# Side-chain chemistry along an exposed strand of a PDZ domain protein

The edge of a β-strand poses a chemical problem: its backbone offers hydrogen bonds to almost any extended peptide, so selective recognition must come from the surrounding side chains. At this site on a PDZ/DHR/GLGF domain protein from Geobacteraceae, those side chains formed a mixed aromatic, aliphatic and charged surface.

Target sequence: MKISLSLRQEQEAAVQGEVNGRICYDDQKTTLNLLGMTLTEVALDEERSRKLGSTQGVVVLVVDRDGDAYLGGVRNGDLVAEVNSTKITRLQVLRKVLREHDPHEPIFMFLLGGKGWRFVNLSFISSLP

Starting minibinder, 74 residues: MNKKDKGLKKINIFSEIIEKDGEAYLKNKAVVDEKVSEKELKKVIDEHLKLAKKKVYEMGGKPKLLPIKIKRIN

Modelled complex:
Amino acid sequence: MKISLSLRQEQEAAVQGEVNGRICYDDQKTTLNLLGMTLTEVALDEERSRKLGSTQGVVVLVVDRDGDAYLGGVRNGDLVAEVNSTKITRLQVLRKVLREHDPHEPIFMFLLGGKGWRFVNLSFISSLP
Amino acid sequence: MNKKDKGLKKINIFSEIIEKDGEAYLKNKAVVDEKVSEKELKKVIDEHLKLAKKKVYEMGGKPKLLPIKIKRIN
Repeated sequence: MKISLSLRQEQEAAVQGEVNGRICYDDQKTTLNLLGMTLTEVALDEERSRKLGSTQGVVVLVVDRDGDAYLGGVRNGDLVAEVNSTKITRLQVLRKVLREHDPHEPIFMFLLGGKGWRFVNLSFISSLP
Repeated sequence: MNKKDKGLKKINIFSEIIEKDGEAYLKNKAVVDEKVSEKELKKVIDEHLKLAKKKVYEMGGKPKLLPIKIKRIN
């Protein structure tokens, strides 16, 4: 028998993490702020479920107009399909990918927007004297 | 110097897949700190394009590369 837990019993966690030595994400209970994007979980309609192979996905709620993602063409309503070759069906999957991510390595993102598929590669290299 | 990005040079690459006449065109843009060398940039671009082409092939497309547009920023 499965026992449901109330939302009051979930631990609230606000965590930050790094990609290439910079602060890149800020994790909330139901959202994740990543590289100028606010991300959340959604149920997918039939069309998007077929394209992504899942009934749930992670969507861009808001994108910072001054951020790298917006500059690259990311917009509200885009779906995050993969991060570093991991299929992103749940926000918890994305949290795990980011938590285990080597901060010295790039982030590759594969997104589905209204105008089709796009890739975002966010990389940094060390600035040496 | 920005304390958040201390000692790092940014290389961001964006690709859009454009389907036309049964072809999958990759429209590519790089936004790069002005002090990134051509060698450093080429390495990152080559790796990105390898991954992007692989994904297009997996989707059943035949990737065609449009010329990459490079914007250098401070």

All structures and binding effects here were computed and would need confirming by experiment.

The binder's first strand paired with target residues W117 to I125, while its first helix covered target F108, F110 and F119. Each candidate was made from and compared with the baseline, the best design so far. Mutated positions always belong to the binder, and the residues they contact belong to the target.

## K to Y at position 10, L to F at position 26

Binder K10 formed a salt bridge with target D68 and touched F124, while L26 rested on F119. Once both mutations were introduced, the predicted interaction weakened. Y10 kept F124 and hydrogen-bonded to R22 but lost the bridge, and F26 only grazed F119. Either loss could have been responsible.

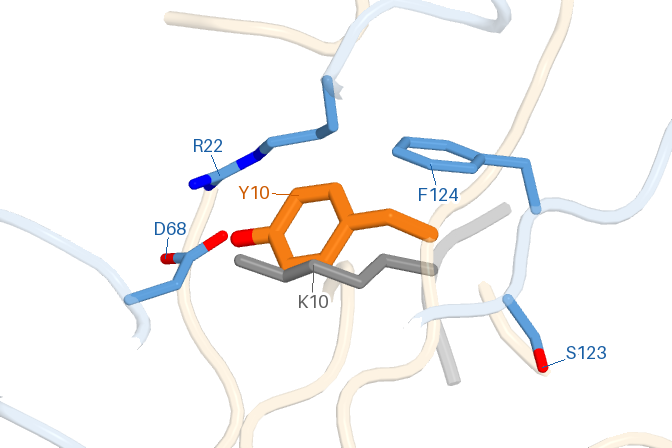
K to Y at position 10 (old side chain gray, new orange), with target R22, D68, S123 and F124 in blue. In every panel, a dashed line is a polar contact in that particular model; some don't hold up in repeat predictions, and the text doesn't count them.

## I to L at position 13, V to T at position 36

I13 paired with the backbone of target N121; V36 had no lasting contact. There was reason to expect weaker binding from this candidate. L13 added packing against N121, but binder I17 left F119. Leucine's lower preference for strands may have contributed.

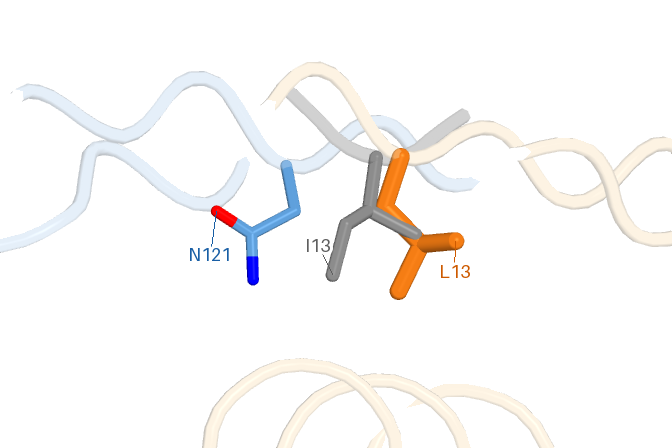
I to L at position 13, with target N121.

## D to W at position 5, G to T at position 7, H to M at position 48

D5 had no steady partner, G7 paired with target S127, and H48 hydrogen-bonded to N121. These mutations badly hurt predicted binding. W5 and T7 held no contacts, M48 lay against F108 and F119, and the binder shifted, possibly because two polar anchors had gone.

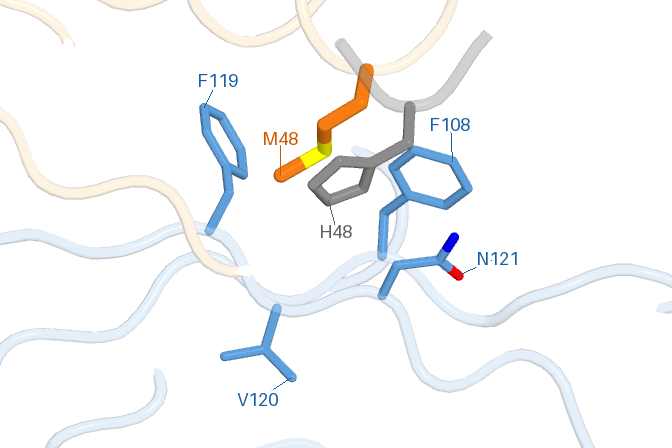
H to M at position 48, with target F108, F119, V120 and N121.

## I to H at position 11, E to Q at position 47, H to S at position 48

I11 paired with target S123 and touched I125, E47 was free, and H48 met N121. In terms of binding, the candidate was predicted to be inferior to the baseline. H11 added hydrogen bonds, while S48 kept its bond to N121 but lost the packing. The new bonds perhaps failed to repay the cost of stripping water from polar groups.

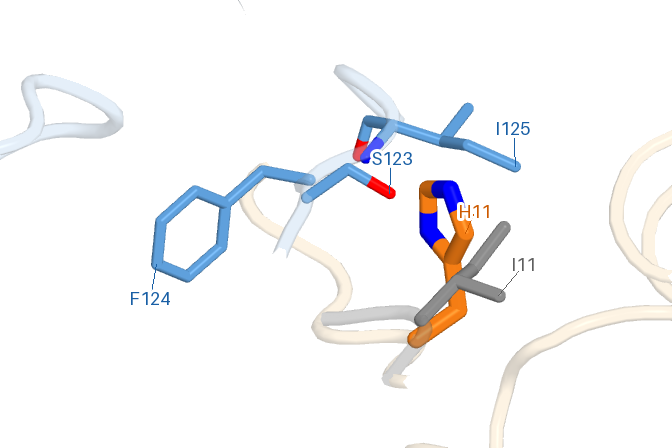
I to H at position 11, with target S123, F124 and I125.

## L to F at position 51, M to N at position 59

L51 touched target F108, and M59 covered F110 and W117. Against the target, this form was modelled as on a par with the baseline, and it was not kept. F51 additionally reached F119, whereas N59 merely brushed F110, so gain and loss may have cancelled.

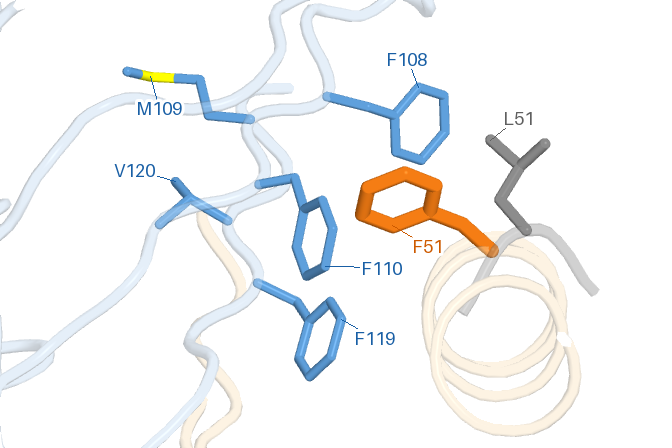
L to F at position 51, with target F108, M109, F110, F119 and V120.

## G to A at position 7, I to V at position 11

G7 and I11 paired with target S127 and S123, respectively. Predicted target engagement was comparable to that of the baseline, which stayed in place. Both pairings survived, and V11 still touched I125, suggesting that the smaller branched side chain sufficed.

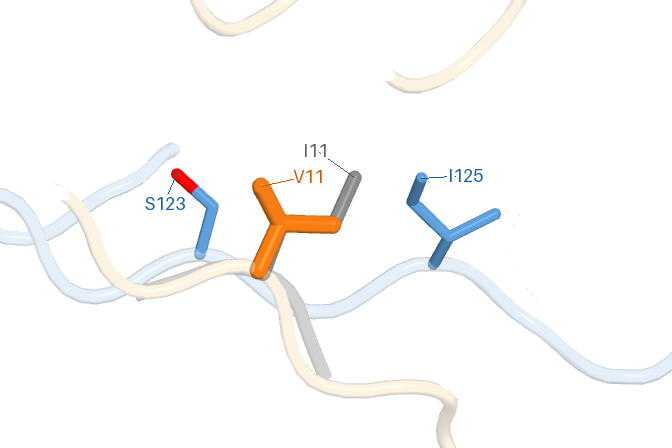
I to V at position 11, with target S123 and I125.

## K to Y at position 9, K to I at position 10, S to A at position 15

K9 lay against target I125 and S127, K10 bridged to D68, and S15 paired with F119. With these mutations in place, the computed interaction weakened greatly. Backbone pairing persisted, but Y9 lost its packing on I125, and I10 lost the salt bridge, a plausible source of the decline.

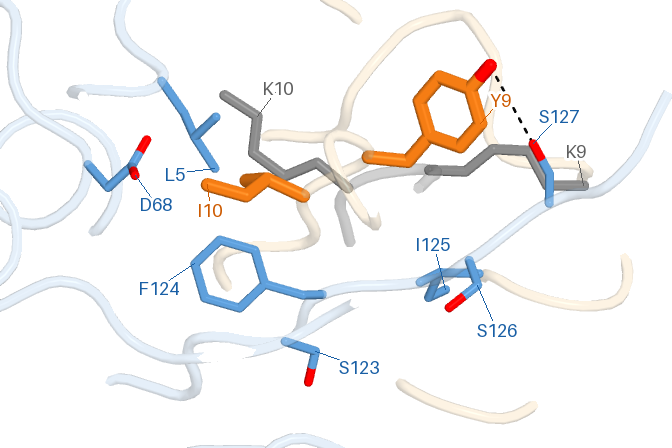
K to Y at position 9 and K to I at position 10, with target L5, D68 and S123 to S127.

## K to I at position 9, K to Y at position 55

K9 touched target I125 and S127; K55 crossed F110 and F119 to form a salt bridge with E82. Binding was expected to be weaker. I9 preserved its contacts and Y55 kept the aromatic packing, pointing to the missing charge pair as the likelier cause.

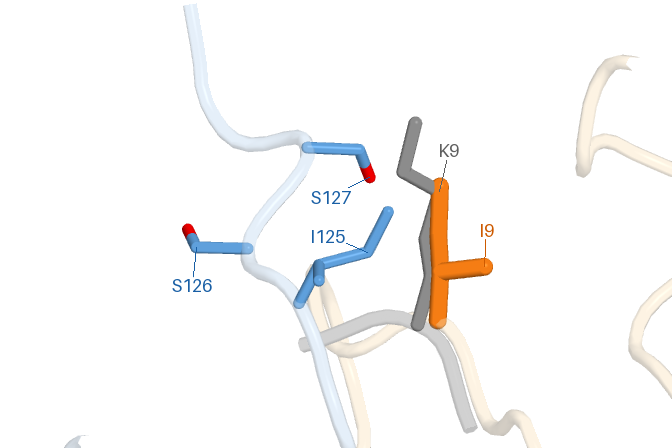
K to I at position 9, with target I125, S126 and S127.

## G to A at position 7, I to R at position 13

G7 and I13 bonded to the target backbone at S127 and N121. This pair severely hurt modelled binding. R13 gained a hydrogen bond to N121, but backbone pairing failed at binder positions 7, 9 and 11. Since A7 had been tolerated earlier, arginine was the stronger suspect.

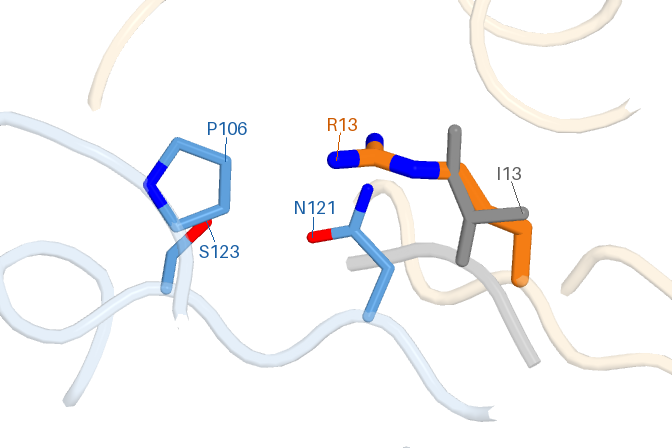
I to R at position 13, with target P106, N121 and S123.

## E to D at position 40, K to E at position 55, M to K at position 59

On the helix, E40 touched target I125, K55 bridged to E82, and M59 covered F110 and W117. As a binder, this candidate was predicted to be inferior. D40 kept its contact, but E55 lost the bridge and K59 scarcely reached W117. Both losses probably mattered.

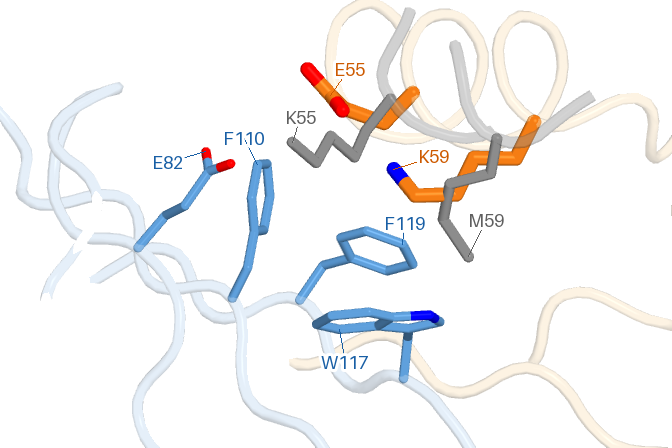
K to E at position 55 and M to K at position 59, with target E82, F110, W117 and F119.

## L to N at position 8, I to L at position 11

L8 and I11 rested on target F124 and I125, respectively. This form performed worse than the baseline in the predictions. Neither replacement kept that packing, although L11 remained paired with S123. Reduced nonpolar contact was a likely explanation.

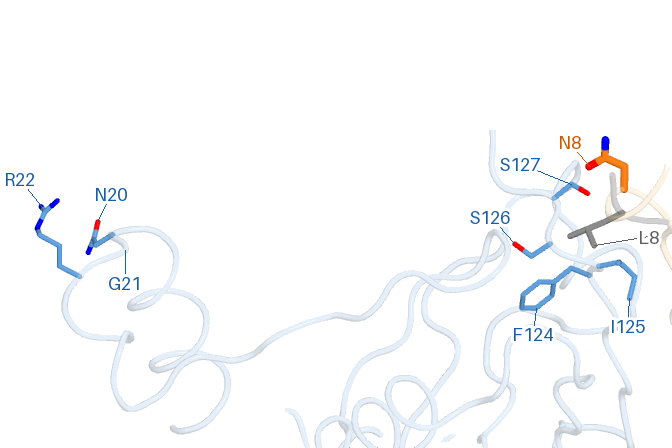
L to N at position 8, with target N20, G21, R22 and F124 to S127.

## K to V at position 10, S to F at position 15

K10 engaged target D68 and F124, and S15 sat against F119. Computed engagement fell far below the baseline. No reliable binding arrangement emerged, so contacts could not explain the result; lost charge and crowding at position 15 remained conjectures.

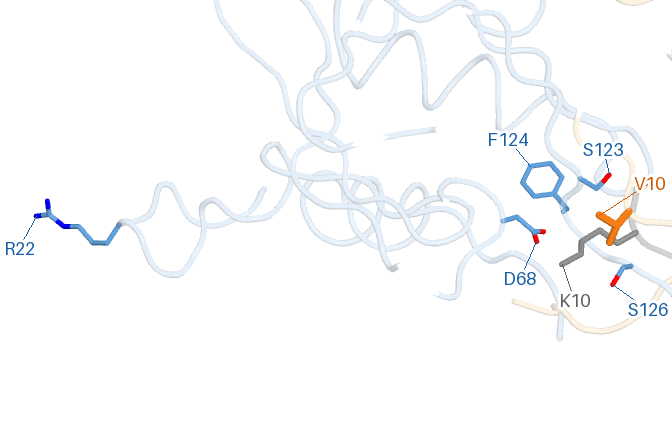
K to V at position 10, with target R22, D68, S123, F124 and S126.

## K to Q at position 9, K to D at position 10

K9 paired with target I125, and K10 bridged to D68. Once both lysines were replaced, the predicted interaction weakened. The binder moved, bringing Q9 to D68 and pairing D10 with S123. Repulsion between the aspartates may have encouraged the strand to slip.

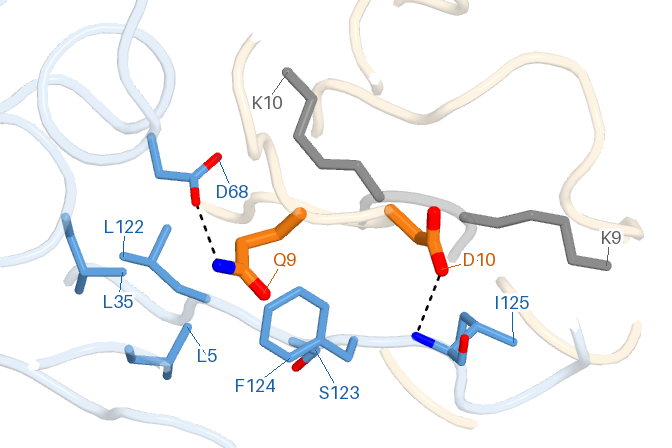
K to Q at position 9 and K to D at position 10, with the old binder overlaid on the new pose beside target L5, L35, D68 and L122 to I125.

## I to E at position 17, K to E at position 55

I17 lay against target W117 and F119, and K55 bridged to E82. There were grounds to expect weaker binding. E17 retained only its backbone bond, and E55 placed a negative charge near E82. Carboxylates seemed poorly suited to this aromatic and acidic patch.

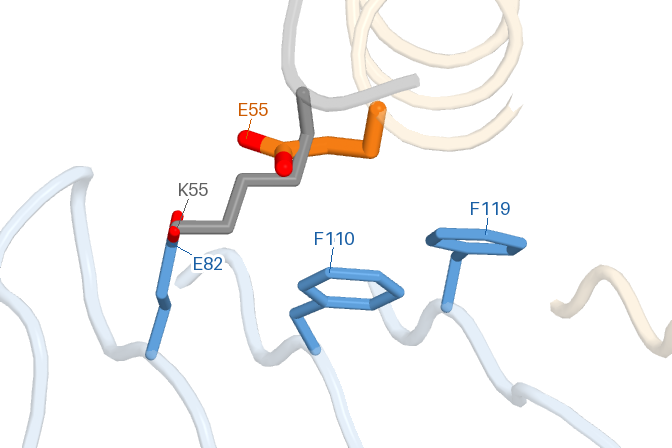
K to E at position 55, with target E82, F110 and F119.

## K to W at position 9, N to Q at position 12

K9 paired with target I125; N12 hydrogen-bonded to D68 and touched L122. Together, these mutations hurt predicted binding. W9 lost the pairing and only skimmed S123 and F124, while Q12 kept just L122. The missing hydrogen bonds offered a reasonable explanation.

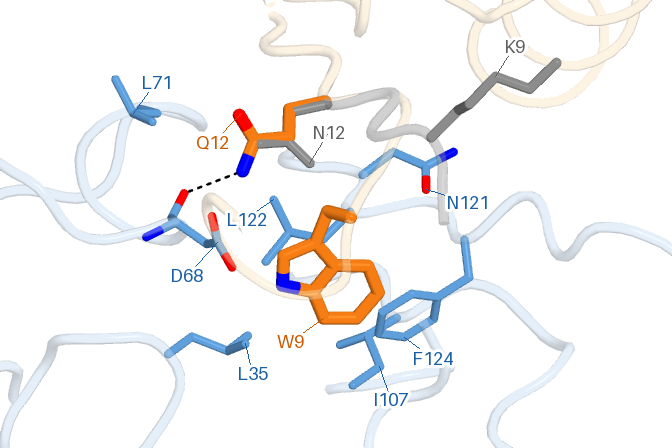
K to W at position 9 and N to Q at position 12, with the old binder overlaid on the new pose beside target residues including D68, L122 and F124.

## K to F at position 3, N to Y at position 12

K3 had no stable contact, while N12 met target D68 and L122. In terms of predicted binding, this candidate was superior, and it became the baseline. Y12 kept the hydrogen bond to D68 and extended its packing to L71, G72 and F124. Tyrosine plausibly suited this spot by combining a polar tip with a broad ring, although F3, now touching D68, may have shared the credit.

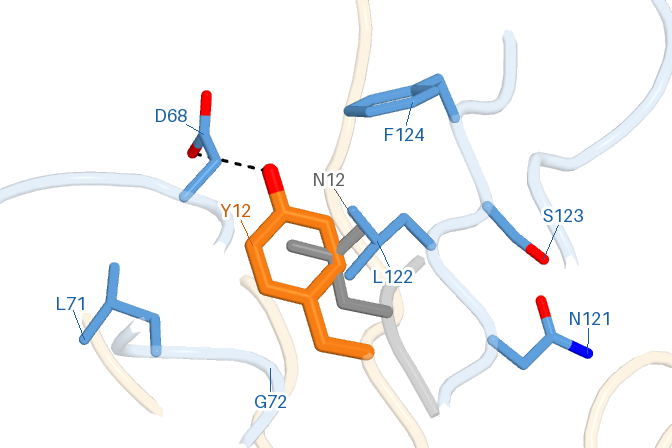
N to Y at position 12, with target D68, L71, G72 and N121 to F124.

## K to L at position 9, I to V at position 11

K9 and I11 paired with target I125 and S123, and both packed against I125. This form was computed to perform better, and both mutations were carried forward. Pairing held, with L9 resting on S127 and V11 on S123. The contacts did not clearly explain the gain, though V11's earlier neutral showing hinted at a role for leucine.

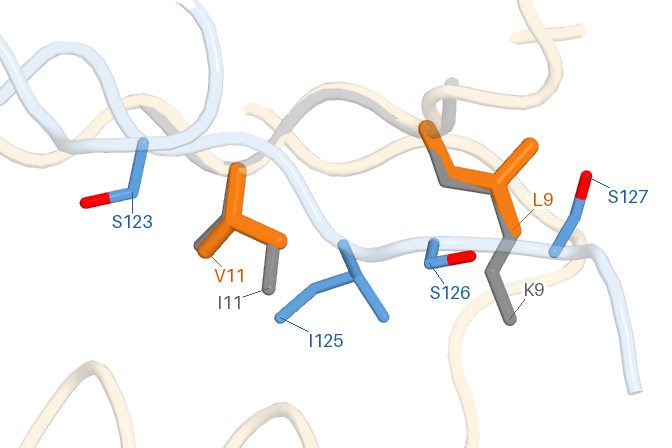
K to L at position 9 and I to V at position 11, with target S123 and I125 to S127.

## L to S at position 8, I to V at position 13, E to R at position 47

L8 touched target F124, I13 paired with N121, and E47 lacked a steady partner. Predicted engagement improved, and all three mutations entered the baseline. S8 and V13 preserved the old contacts, while R47 formed a salt bridge with E105 and lay against P106 and F108. That new anchor was the most evident explanation, though it was never tested alone.

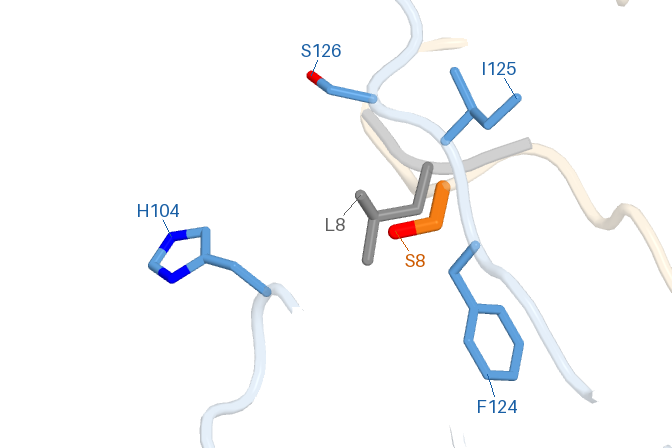
L to S at position 8, with target H104, F124, I125 and S126.

## V to L at position 13, V to R at position 36

V13 paired with target N121, and V36 lightly brushed I125. Once these mutations were introduced, the modelled interaction weakened sharply. L13 packed against N121 and R36 found no partner, while binder L9, F14 and V44 each lost a contact. Losing β-branching at position 13 may again have disturbed the strand, but R36 could not be excluded.

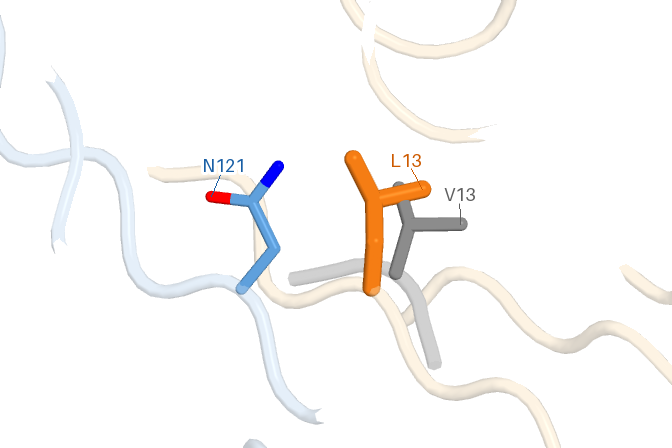
V to L at position 13, with the old binder overlaid on the new pose beside target N121.

## The retained mutations

The best design was the eighteenth candidate, predicted to bind far better than the start and modelled with a confident interface. It carried F3, S8, L9, V11, Y12, V13 and R47, although F3 no longer held a steady target contact.

Final sequence: MNFKDKGSLKVYVFSEIIEKDGEAYLKNKAVVDEKVSEKELKKVIDRHLKLAKKKVYEMGGKPKLLPIKIKRIN

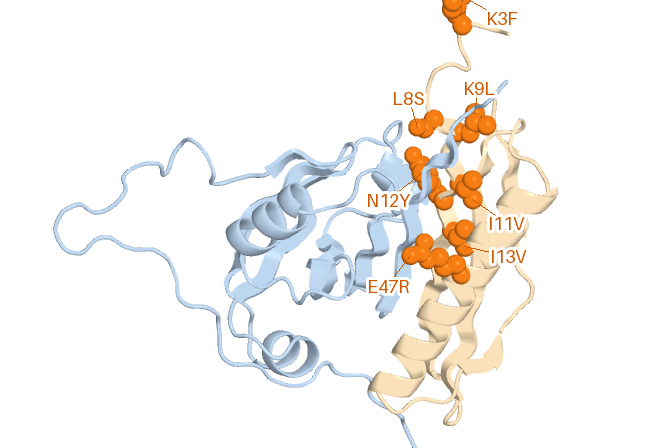
The final complex, with the target pale blue, the binder pale orange and side chains differing from the start as orange spheres.

The predictions favored a binder strand paired to the target backbone through positions 9, 11, 13, 15 and 17, with leucine at 9, β-branched residues at 11 and 13, a small residue at 15 and a hydrophobic one at 17. On the strand's other face, they favored lysine at 10 and tyrosine at 12 beside target D68, with binder F14 covering G72 and V120.

On the helix, they favored positive charges at 47 and 55, opposite target E105 and E82, with histidine retained at 48 and nonpolar side chains at 51, 52 and 59 over the aromatic patch. Because mutations always came in groups, these preferences remained inferences. The changes associated with poorer predicted binding, and so best avoided, were removal of the lysine at 10 or 55, replacement of H48, leucine or arginine at 13, and added charge at 17 or 59.